# Replacements in an antibody against chorismate mutase

A proline sits within a short loop between two helices of a bacterial chorismate mutase. That loop and its flanking helices form the site for an antibody Fv.

Target: MKIEDLRIEIDAIDDELLRLLNRRAQLAIEVGTLKLAAGLPLYDPDREQRILTRLCHTNTGPLDHQAITKLFERIIQEARRIESHAAEVAGATVIREV

Starting antibody: VH: EVQLVESGGGLIQPGGSLRLSCVVSGFTISKSKISWIRQAPGKGLEWVSVIFGTGSSEYADSVKGRFTISRDSSQNTLYLQMNSLRAEDTAVYYCARLKAGLDAWGQGTLVTVSS VL: DIQMTQSPSPLSASVGDRVTITCQASQDIWPFLNWYQQKPGKAPKLLIHDAKTLQAGVPSRFSGSGSGTDFTFTISSLQPEDIATYYCQQDWRNPLTFGGGTKVEIK

Computed backbone of the complex, before any changes:
């Protein structure tokens, strides 16, 4: 009863987390394409640090900074990989069309 | 203006109980992480407890089972219920907001546990 | 728990001196290291958060640096009003822990 009810709620949260992570990945693809077009580097460690710091400072829940950092470092790492791939595809497309 | 004001300190015998209050203004207690920090006379700073915006809490091992942090969001007030007090609990007790660091502190309230 | 080792303790210096205080964490906590000033009879005051970011209104003679486990707090030119005890503190992982403090005195 009580444990099973909490698991149902967690499952619903996990569904929402997955949808949000994929939306974030879609935006990373768009950013990668724009960075390539503007001649900007894909790796931006200052931006990544600002993300982590902002999340930690706005956090009022029980996750500590270590937990938030480990989770979001992974999210950022995967987004960087997706961003890099999108930039490679966009770069290949531009070369062909010229 | 952010302010935190502690009260409820005093002289108490070992084994006794005391409840500290921390009235805050300039921010919403239910959307903040707020900690109790203590300092024994002539000693360093020690974290005691935190209450999160979600209402959950954590405690230092030295006070687990004896101290309870709580809040009344309608009065913007944080509490520390201290039971089974010991001489080593003698300290100035501060409440402090945790954001980017402990960026706002009260002036502290002295708890003396002595026969 | 993360141990914070702070040195020197104590420290005496002359007005105008460059003062350096170090803080070492038992594990990588960067950048979640804060510095506090506490004058006698007063509550601690946050000077620096996230290793190097000065709080508003904190004089520019105060600075912080460091990475990984090793952090440094610097007063570029010591003033008489800087007589205080200085603490480092990590907020990387609960329980929050403080260094032992460095009492800075004027010669």

All structures and binding effects here are model predictions, and experiments could disagree. Numbering is sequential along each chain, not by an antibody convention.

Initially, heavy-chain K33, F52 and G53 meet target N59 to P62, while heavy-chain A100 and light-chain D50 meet target H57. Light-chain W30 and F32 lie against the first helix, and light-chain D91, W92 and R93 engage target D64 and the second. Each step modifies the incumbent, the best design so far.

## Heavy-chain S57A, light-chain P31I

Can S57A with P31I be regarded as beneficial for target engagement? Yes, the predicted benefit is large, and both are kept. In CDR-L1, isoleucine packs against target Q49, which proline only grazed. Light-chain W30 gains target L52 and T69, and the light-chain N94 backbone hydrogen-bonds to target D64. Heavy-chain position 57 has no steady contact either way, so a better-seated CDR-L1 is the likelier cause.

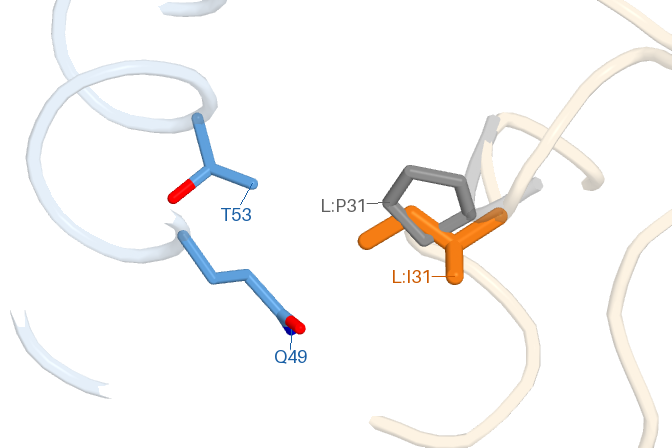
Light-chain P31I near target Q49 and T53, with the old side chain gray, the new orange and the target blue. Only one of the repeated predictions is pictured each time, with dashes for its possible hydrogen bonds; the text counts only contacts that most of the models share.

## Light-chain W30F and H49T

Weaker or stronger: the binder with W30F and H49T? Weaker, by prediction. Phenylalanine keeps target Q49 but loses L52 and T69, probably because one ring cannot span both helices. Framework T49 loses the histidine's faint contact with target H57.

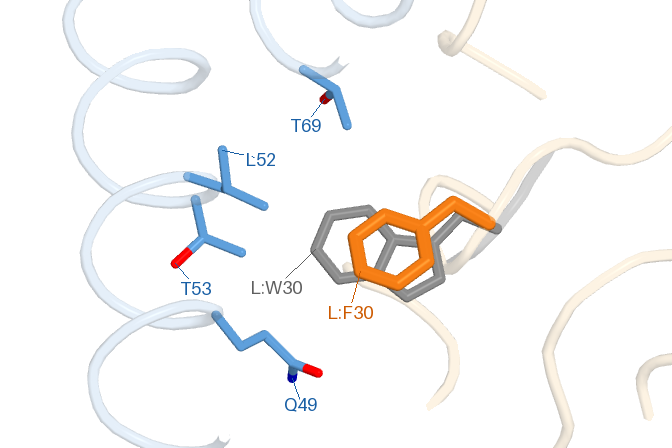
Light-chain W30F with target Q49, L52, T53 and T69.

## Heavy-chain T54I, light-chain W30F, F32A and R93T

True or false: these replacements would boost affinity. False; predicted affinity goes down. Heavy-chain I54 gains packing on target P62, and light-chain T93 hydrogen-bonds to target D64 instead of Q66. However, the shrunken CDR-L1 side chains give up target L52, T69 and C56, plausibly a greater cost.

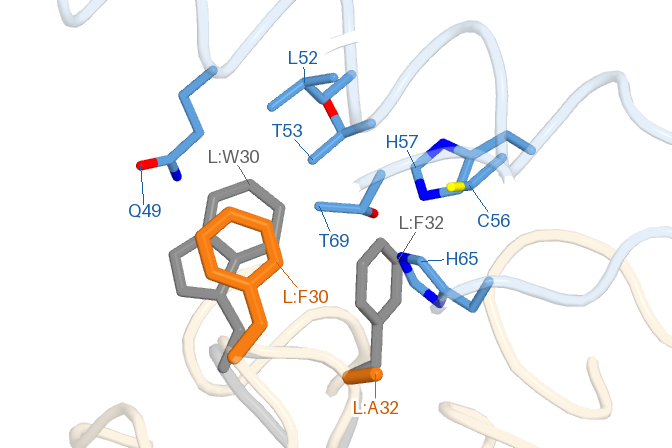
Light-chain W30F and F32A with target Q49, L52, C56, H65 and T69.

## Heavy-chain F52I and E58T, light-chain F32Y and N94S

I need a binder at least as good as the incumbent. Does this variant clear that bar? No, it is predicted to fall far short. It has no reliable docked structure, so blame cannot be assigned. Previously, heavy-chain F52 covered target T60, G61 and P62, and light-chain F32 lay against target C56 and H65.

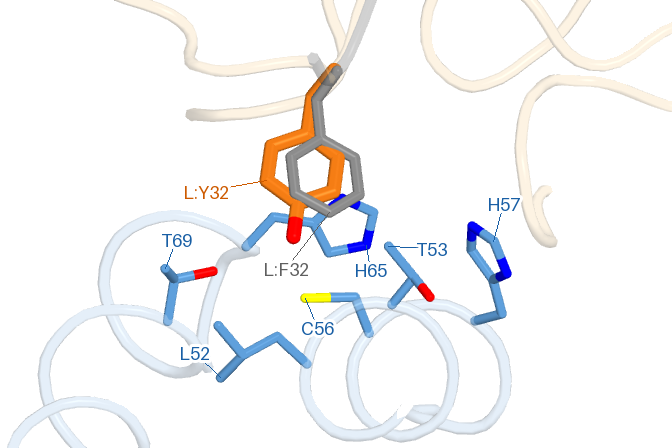
Light-chain F32Y laid onto the incumbent's pose, near target C56, H57 and H65.

## Heavy-chain S32R and F52M

Could you advise me whether S32R with F52M weakens or strengthens the grip? It weakens the modelled grip. Methionine only skims target T60 to P62, suggesting that a flexible chain substitutes poorly for a flat ring. The arginine merely brushes target H57.

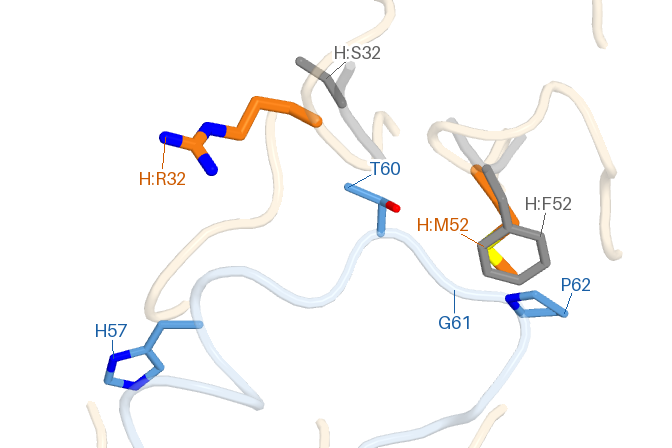
Heavy-chain F52M and S32R with target H57, T60, G61 and P62.

## Heavy-chain F52S and E58Y

Do F52S and E58Y give better affinity than the incumbent has? No, far poorer predicted affinity, with no dependable placement. Serine removes the ring covering the target loop, and tyrosine, at a position that only grazed target P62, apparently cannot compensate.

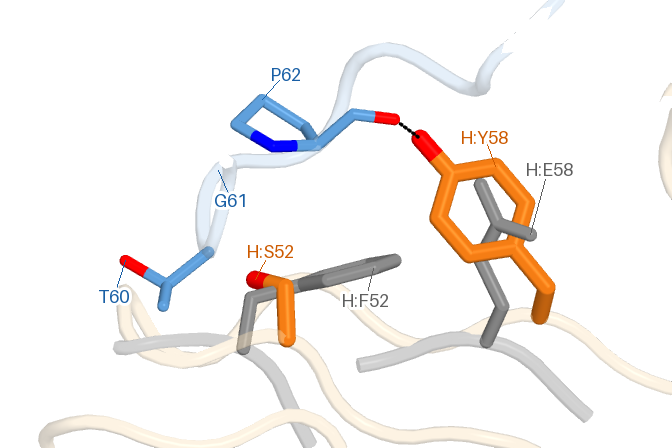
Heavy-chain F52S and E58Y near target T60, G61 and P62.

## Light-chain I31P and R93K

Is I31P with R93K beneficial? No, it is computed to be highly detrimental. With proline back, packing on target Q49 fades and light-chain W30 loses target L52 and T69, supporting the idea that position 31 seats its neighbor. Lysine still touches target Q66 but lacks arginine's hydrogen bond.

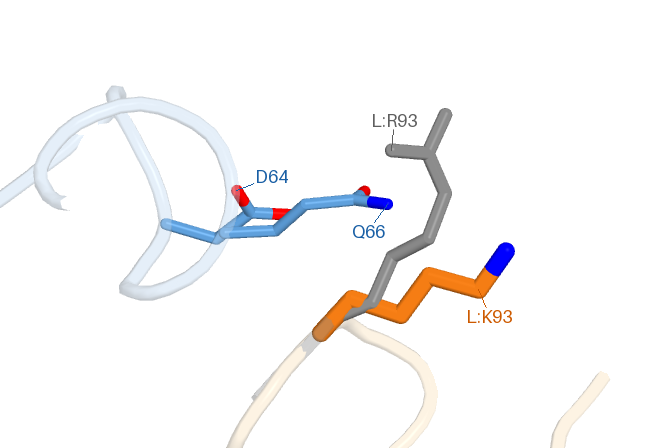
Light-chain R93K with target D64 and Q66.

## Heavy-chain K33Y, light-chain F32S, D50Y and D91N

Weaker or stronger with these replacements? Much weaker, as modelled, and no trustworthy pose emerges. The original side chains served target T60, C56, H57 and H65, including the hydrogen bond from light-chain D50 to target H57. Their separate costs are unknown.

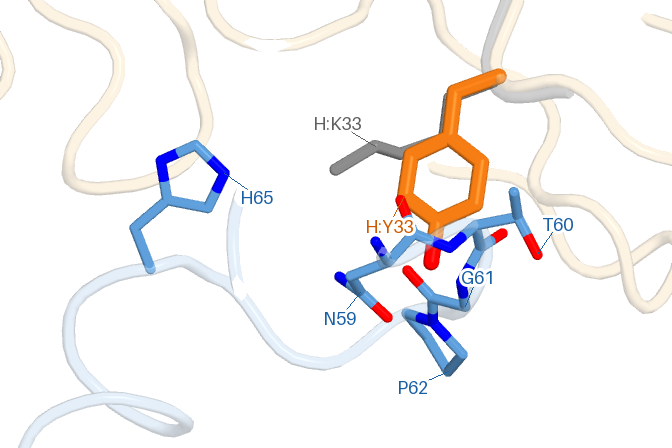
Heavy-chain K33Y laid onto the incumbent's pose, near target N59, T60 and H65.

## Heavy-chain F52T, light-chain I31L

True or false: F52T with I31L would raise affinity. False; predicted affinity drops sharply. Threonine packs only on target G61, losing T60 and P62. Leucine keeps target Q49 and adds T53, so the uncovered loop seems the likelier problem.

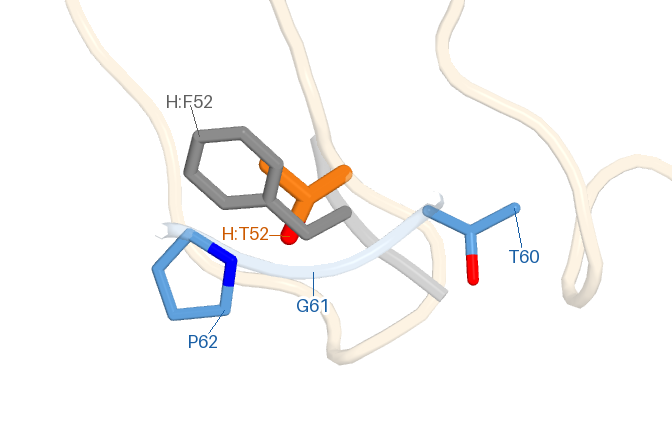
Heavy-chain F52T with target T60, G61 and P62.

## Heavy-chain F52K, light-chain F32Q

Does the variant with F52K and F32Q at least match the incumbent? No, it is expected to fall far short, and its docking is uncertain. Flexible polar side chains displace the rings on target T60 to P62 and on C56 and H65, probably sacrificing nonpolar burial.

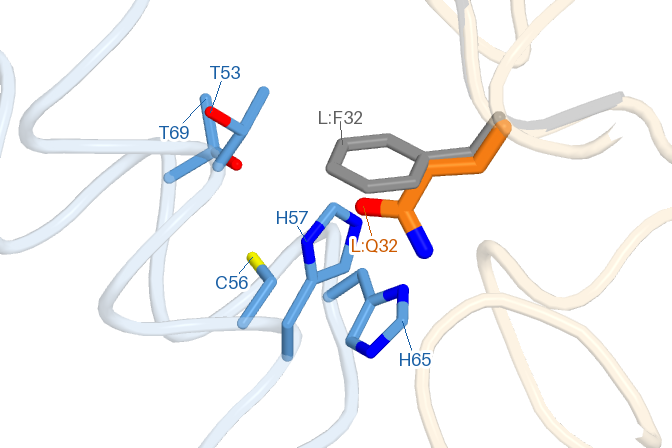
Light-chain F32Q laid onto the incumbent's pose, near target C56, H57 and H65.

## Heavy-chain F52G, light-chain R93Y

Do F52G and R93Y weaken or strengthen the hold? They weaken the predicted hold. Glycine, lacking a side chain, retains just a trace of contact with target T60. Tyrosine packs on target Q66 without arginine's hydrogen bond, and light-chain W92 loses its backbone bond to target H65.

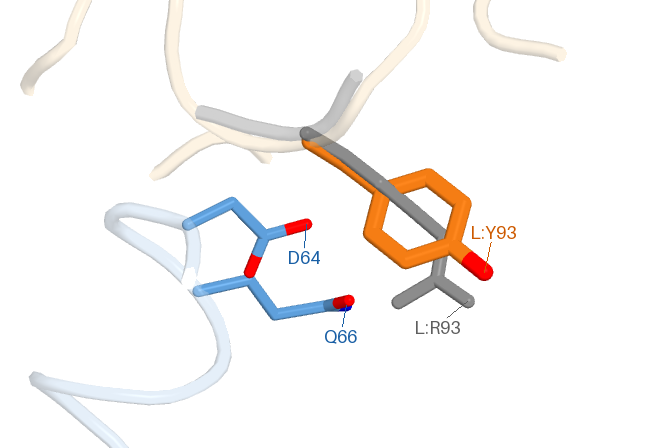
Light-chain R93Y with target D64 and Q66.

## Heavy-chain G53S and L98E

Does G53S with L98E give better affinity? Yes, better predicted affinity, and both join the incumbent. In CDR-H2, serine keeps glycine's backbone bond to target T60, adds packing, and hydrogen-bonds further to that threonine's side chain and backbone. E98 in CDR-H3 hardly reaches target H65, so the small hydroxyl probably contributes more.

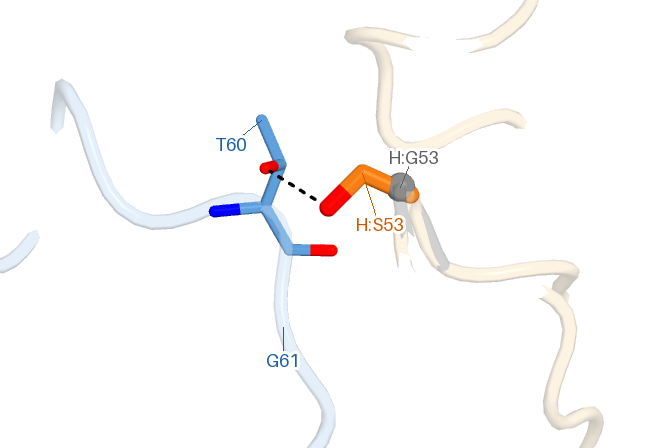
Heavy-chain G53S with target T60 and G61.

## Heavy-chain F52L and S53F, light-chain D91T and R93I

Can this set be regarded as beneficial? No, the predicted harm is large. Heavy-chain L52 only skims the target loop, and F53, having no hydroxyl, loses serine's extra bonds to target T60. Light-chain T91 stops packing on target H65, while I93 forfeits the salt bridge to target D64 and the hydrogen bond to Q66.

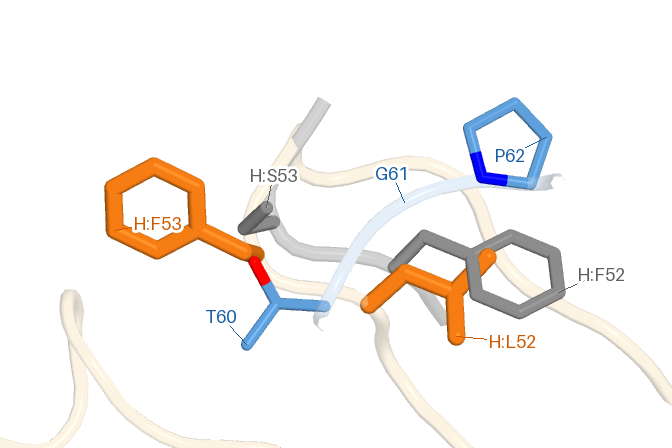
Heavy-chain S53F and F52L with target T60, G61 and P62.

## Heavy-chain K99G and D103P, light-chain R93T and P95R

Weaker or stronger with this combination? Stronger, by prediction, and all four carry forward. Light-chain T93 gives up arginine's bonds to target D64 and Q66, and heavy-chain S53 loses one bond to target T60. However, light-chain N94 now packs on target D64 and hydrogen-bonds to the P62 backbone. None of the new residues makes firm contact, so the benefit may come indirectly from loop shape.

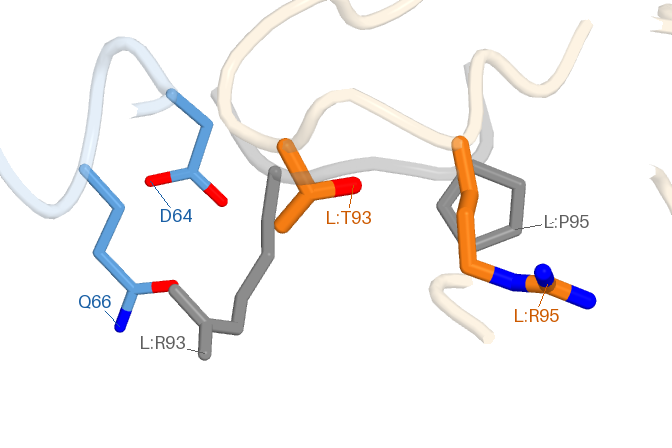
Light-chain R93T and P95R with target D64 and Q66.

## Heavy-chain F52L, light-chain D91E

True or false: F52L with D91E would boost affinity. False; computed affinity goes down. Glutamate keeps the backbone bond to target H65 and adds packing there. Leucine holds target P62 but loses T60 and G61, which likely outweighs that gain.

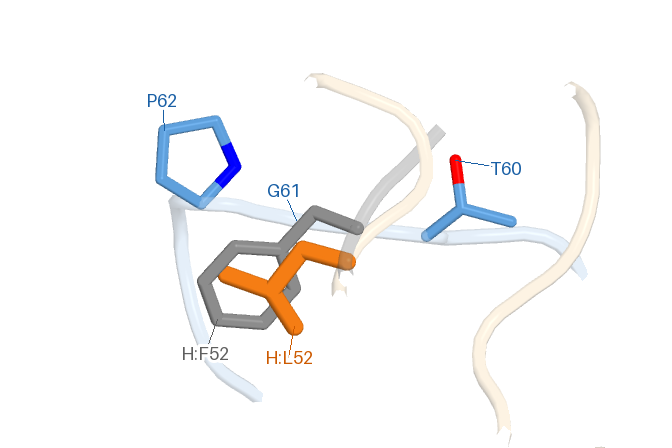
Heavy-chain F52L with target T60, G61 and P62.

## Heavy-chain S53L, light-chain W92S

Does the variant with S53L and W92S clear the incumbent's bar? No, it is predicted to miss widely. Backbone bonds survive at both positions, but leucine cannot hydrogen-bond to the side chain of target T60, and serine loses tryptophan's packing on target H65, Q66 and T69. Backbone pairing alone seems insufficient.

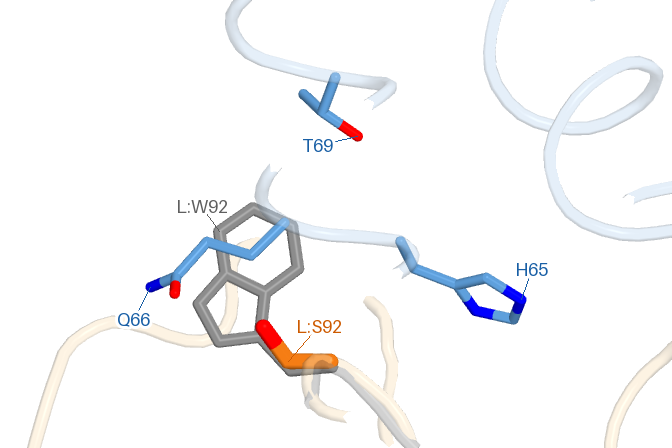
Light-chain W92S with target H65, Q66 and T69.

## Heavy-chain F52Y and S53I

Could you advise me whether F52Y with S53I weakens or strengthens the grip? It weakens the expected grip. Tyrosine covers target G61 and P62 but not T60. Isoleucine packs on T60 yet loses both of serine's hydrogen bonds, plausibly loosening the loop.

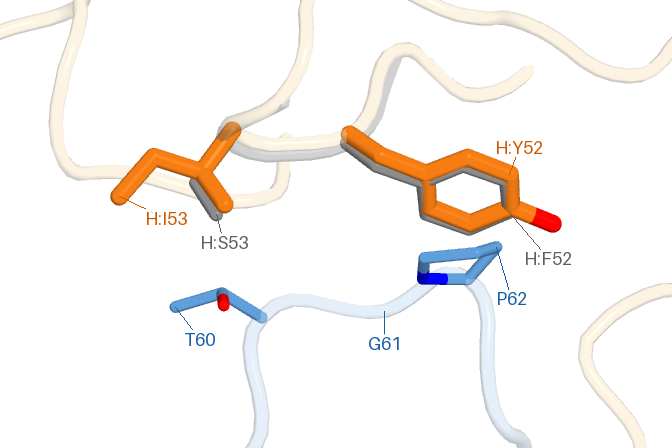
Heavy-chain F52Y and S53I with target T60, G61 and P62.

## Heavy-chain S53H and A100G

Do S53H and A100G improve on the incumbent's affinity? No, predicted affinity is poorer. Histidine keeps serine's contacts and adds bonds to the backbone of target T60 and G61, which does not explain a decline. Glycine loses alanine's packing on target H57, a possible cause.

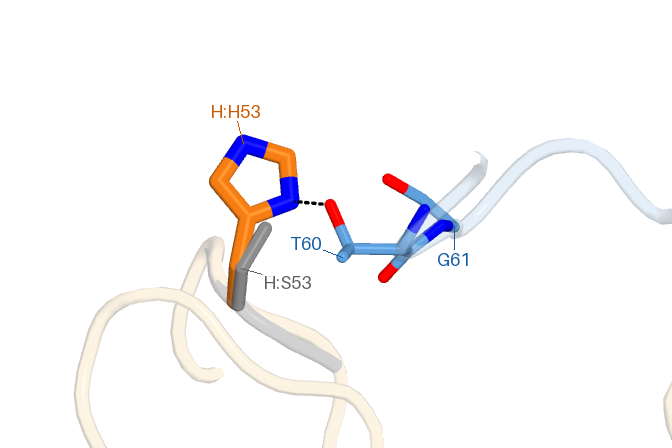
Heavy-chain S53H with target T60 and G61.

## What this target wants

The best design carries heavy-chain G53S, S57A, L98E, K99G and D103P with light-chain P31I, R93T and P95R. It is predicted to bind far better than the start, with a confidently modelled interface.

Final antibody: VH: EVQLVESGGGLIQPGGSLRLSCVVSGFTISKSKISWIRQAPGKGLEWVSVIFSTGSAEYADSVKGRFTISRDSSQNTLYLQMNSLRAEDTAVYYCAREGAGLPAWGQGTLVTVSS VL: DIQMTQSPSPLSASVGDRVTITCQASQDIWIFLNWYQQKPGKAPKLLIHDAKTLQAGVPSRFSGSGSGTDFTFTISSLQPEDIATYYCQQDWTNRLTFGGGTKVEIK

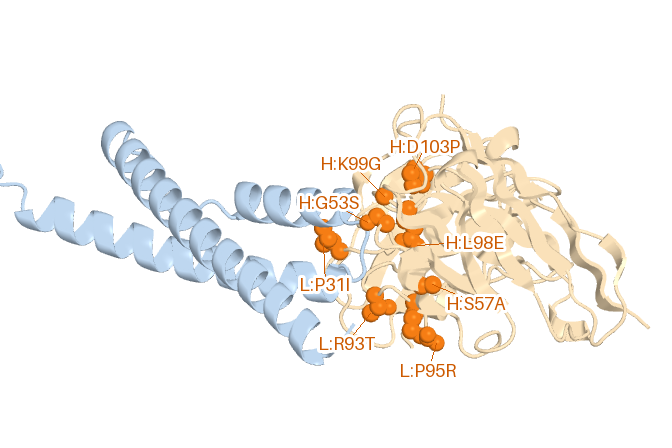
The final complex, target pale blue and binder pale orange, with side chains that differ from the start as orange spheres.

No replacement was tested alone, so individual preferences are inferences. On the target loop, the predictions favor heavy-chain F52 across T60 to P62, with a small hydrogen-bonding serine at heavy-chain 53 and heavy-chain K33 beside T60. At target H57, they favor keeping the heavy-chain A100 methyl and the light-chain D50 carboxylate.

Along the helices, they favor broad light-chain rings: W30 on target Q49, L52 and T69, F32 on C56 and H65, and W92 on H65, Q66 and T69. Light-chain I31 adds nonpolar packing on target Q49, while light-chain D91, W92 and N94 supply hydrogen bonds involving backbone. A salt bridge to target D64 appears dispensable.

They disfavor shrinking those rings, replacing heavy-chain F52, restoring proline at light-chain 31, and putting a bulky nonpolar side chain at heavy-chain 53.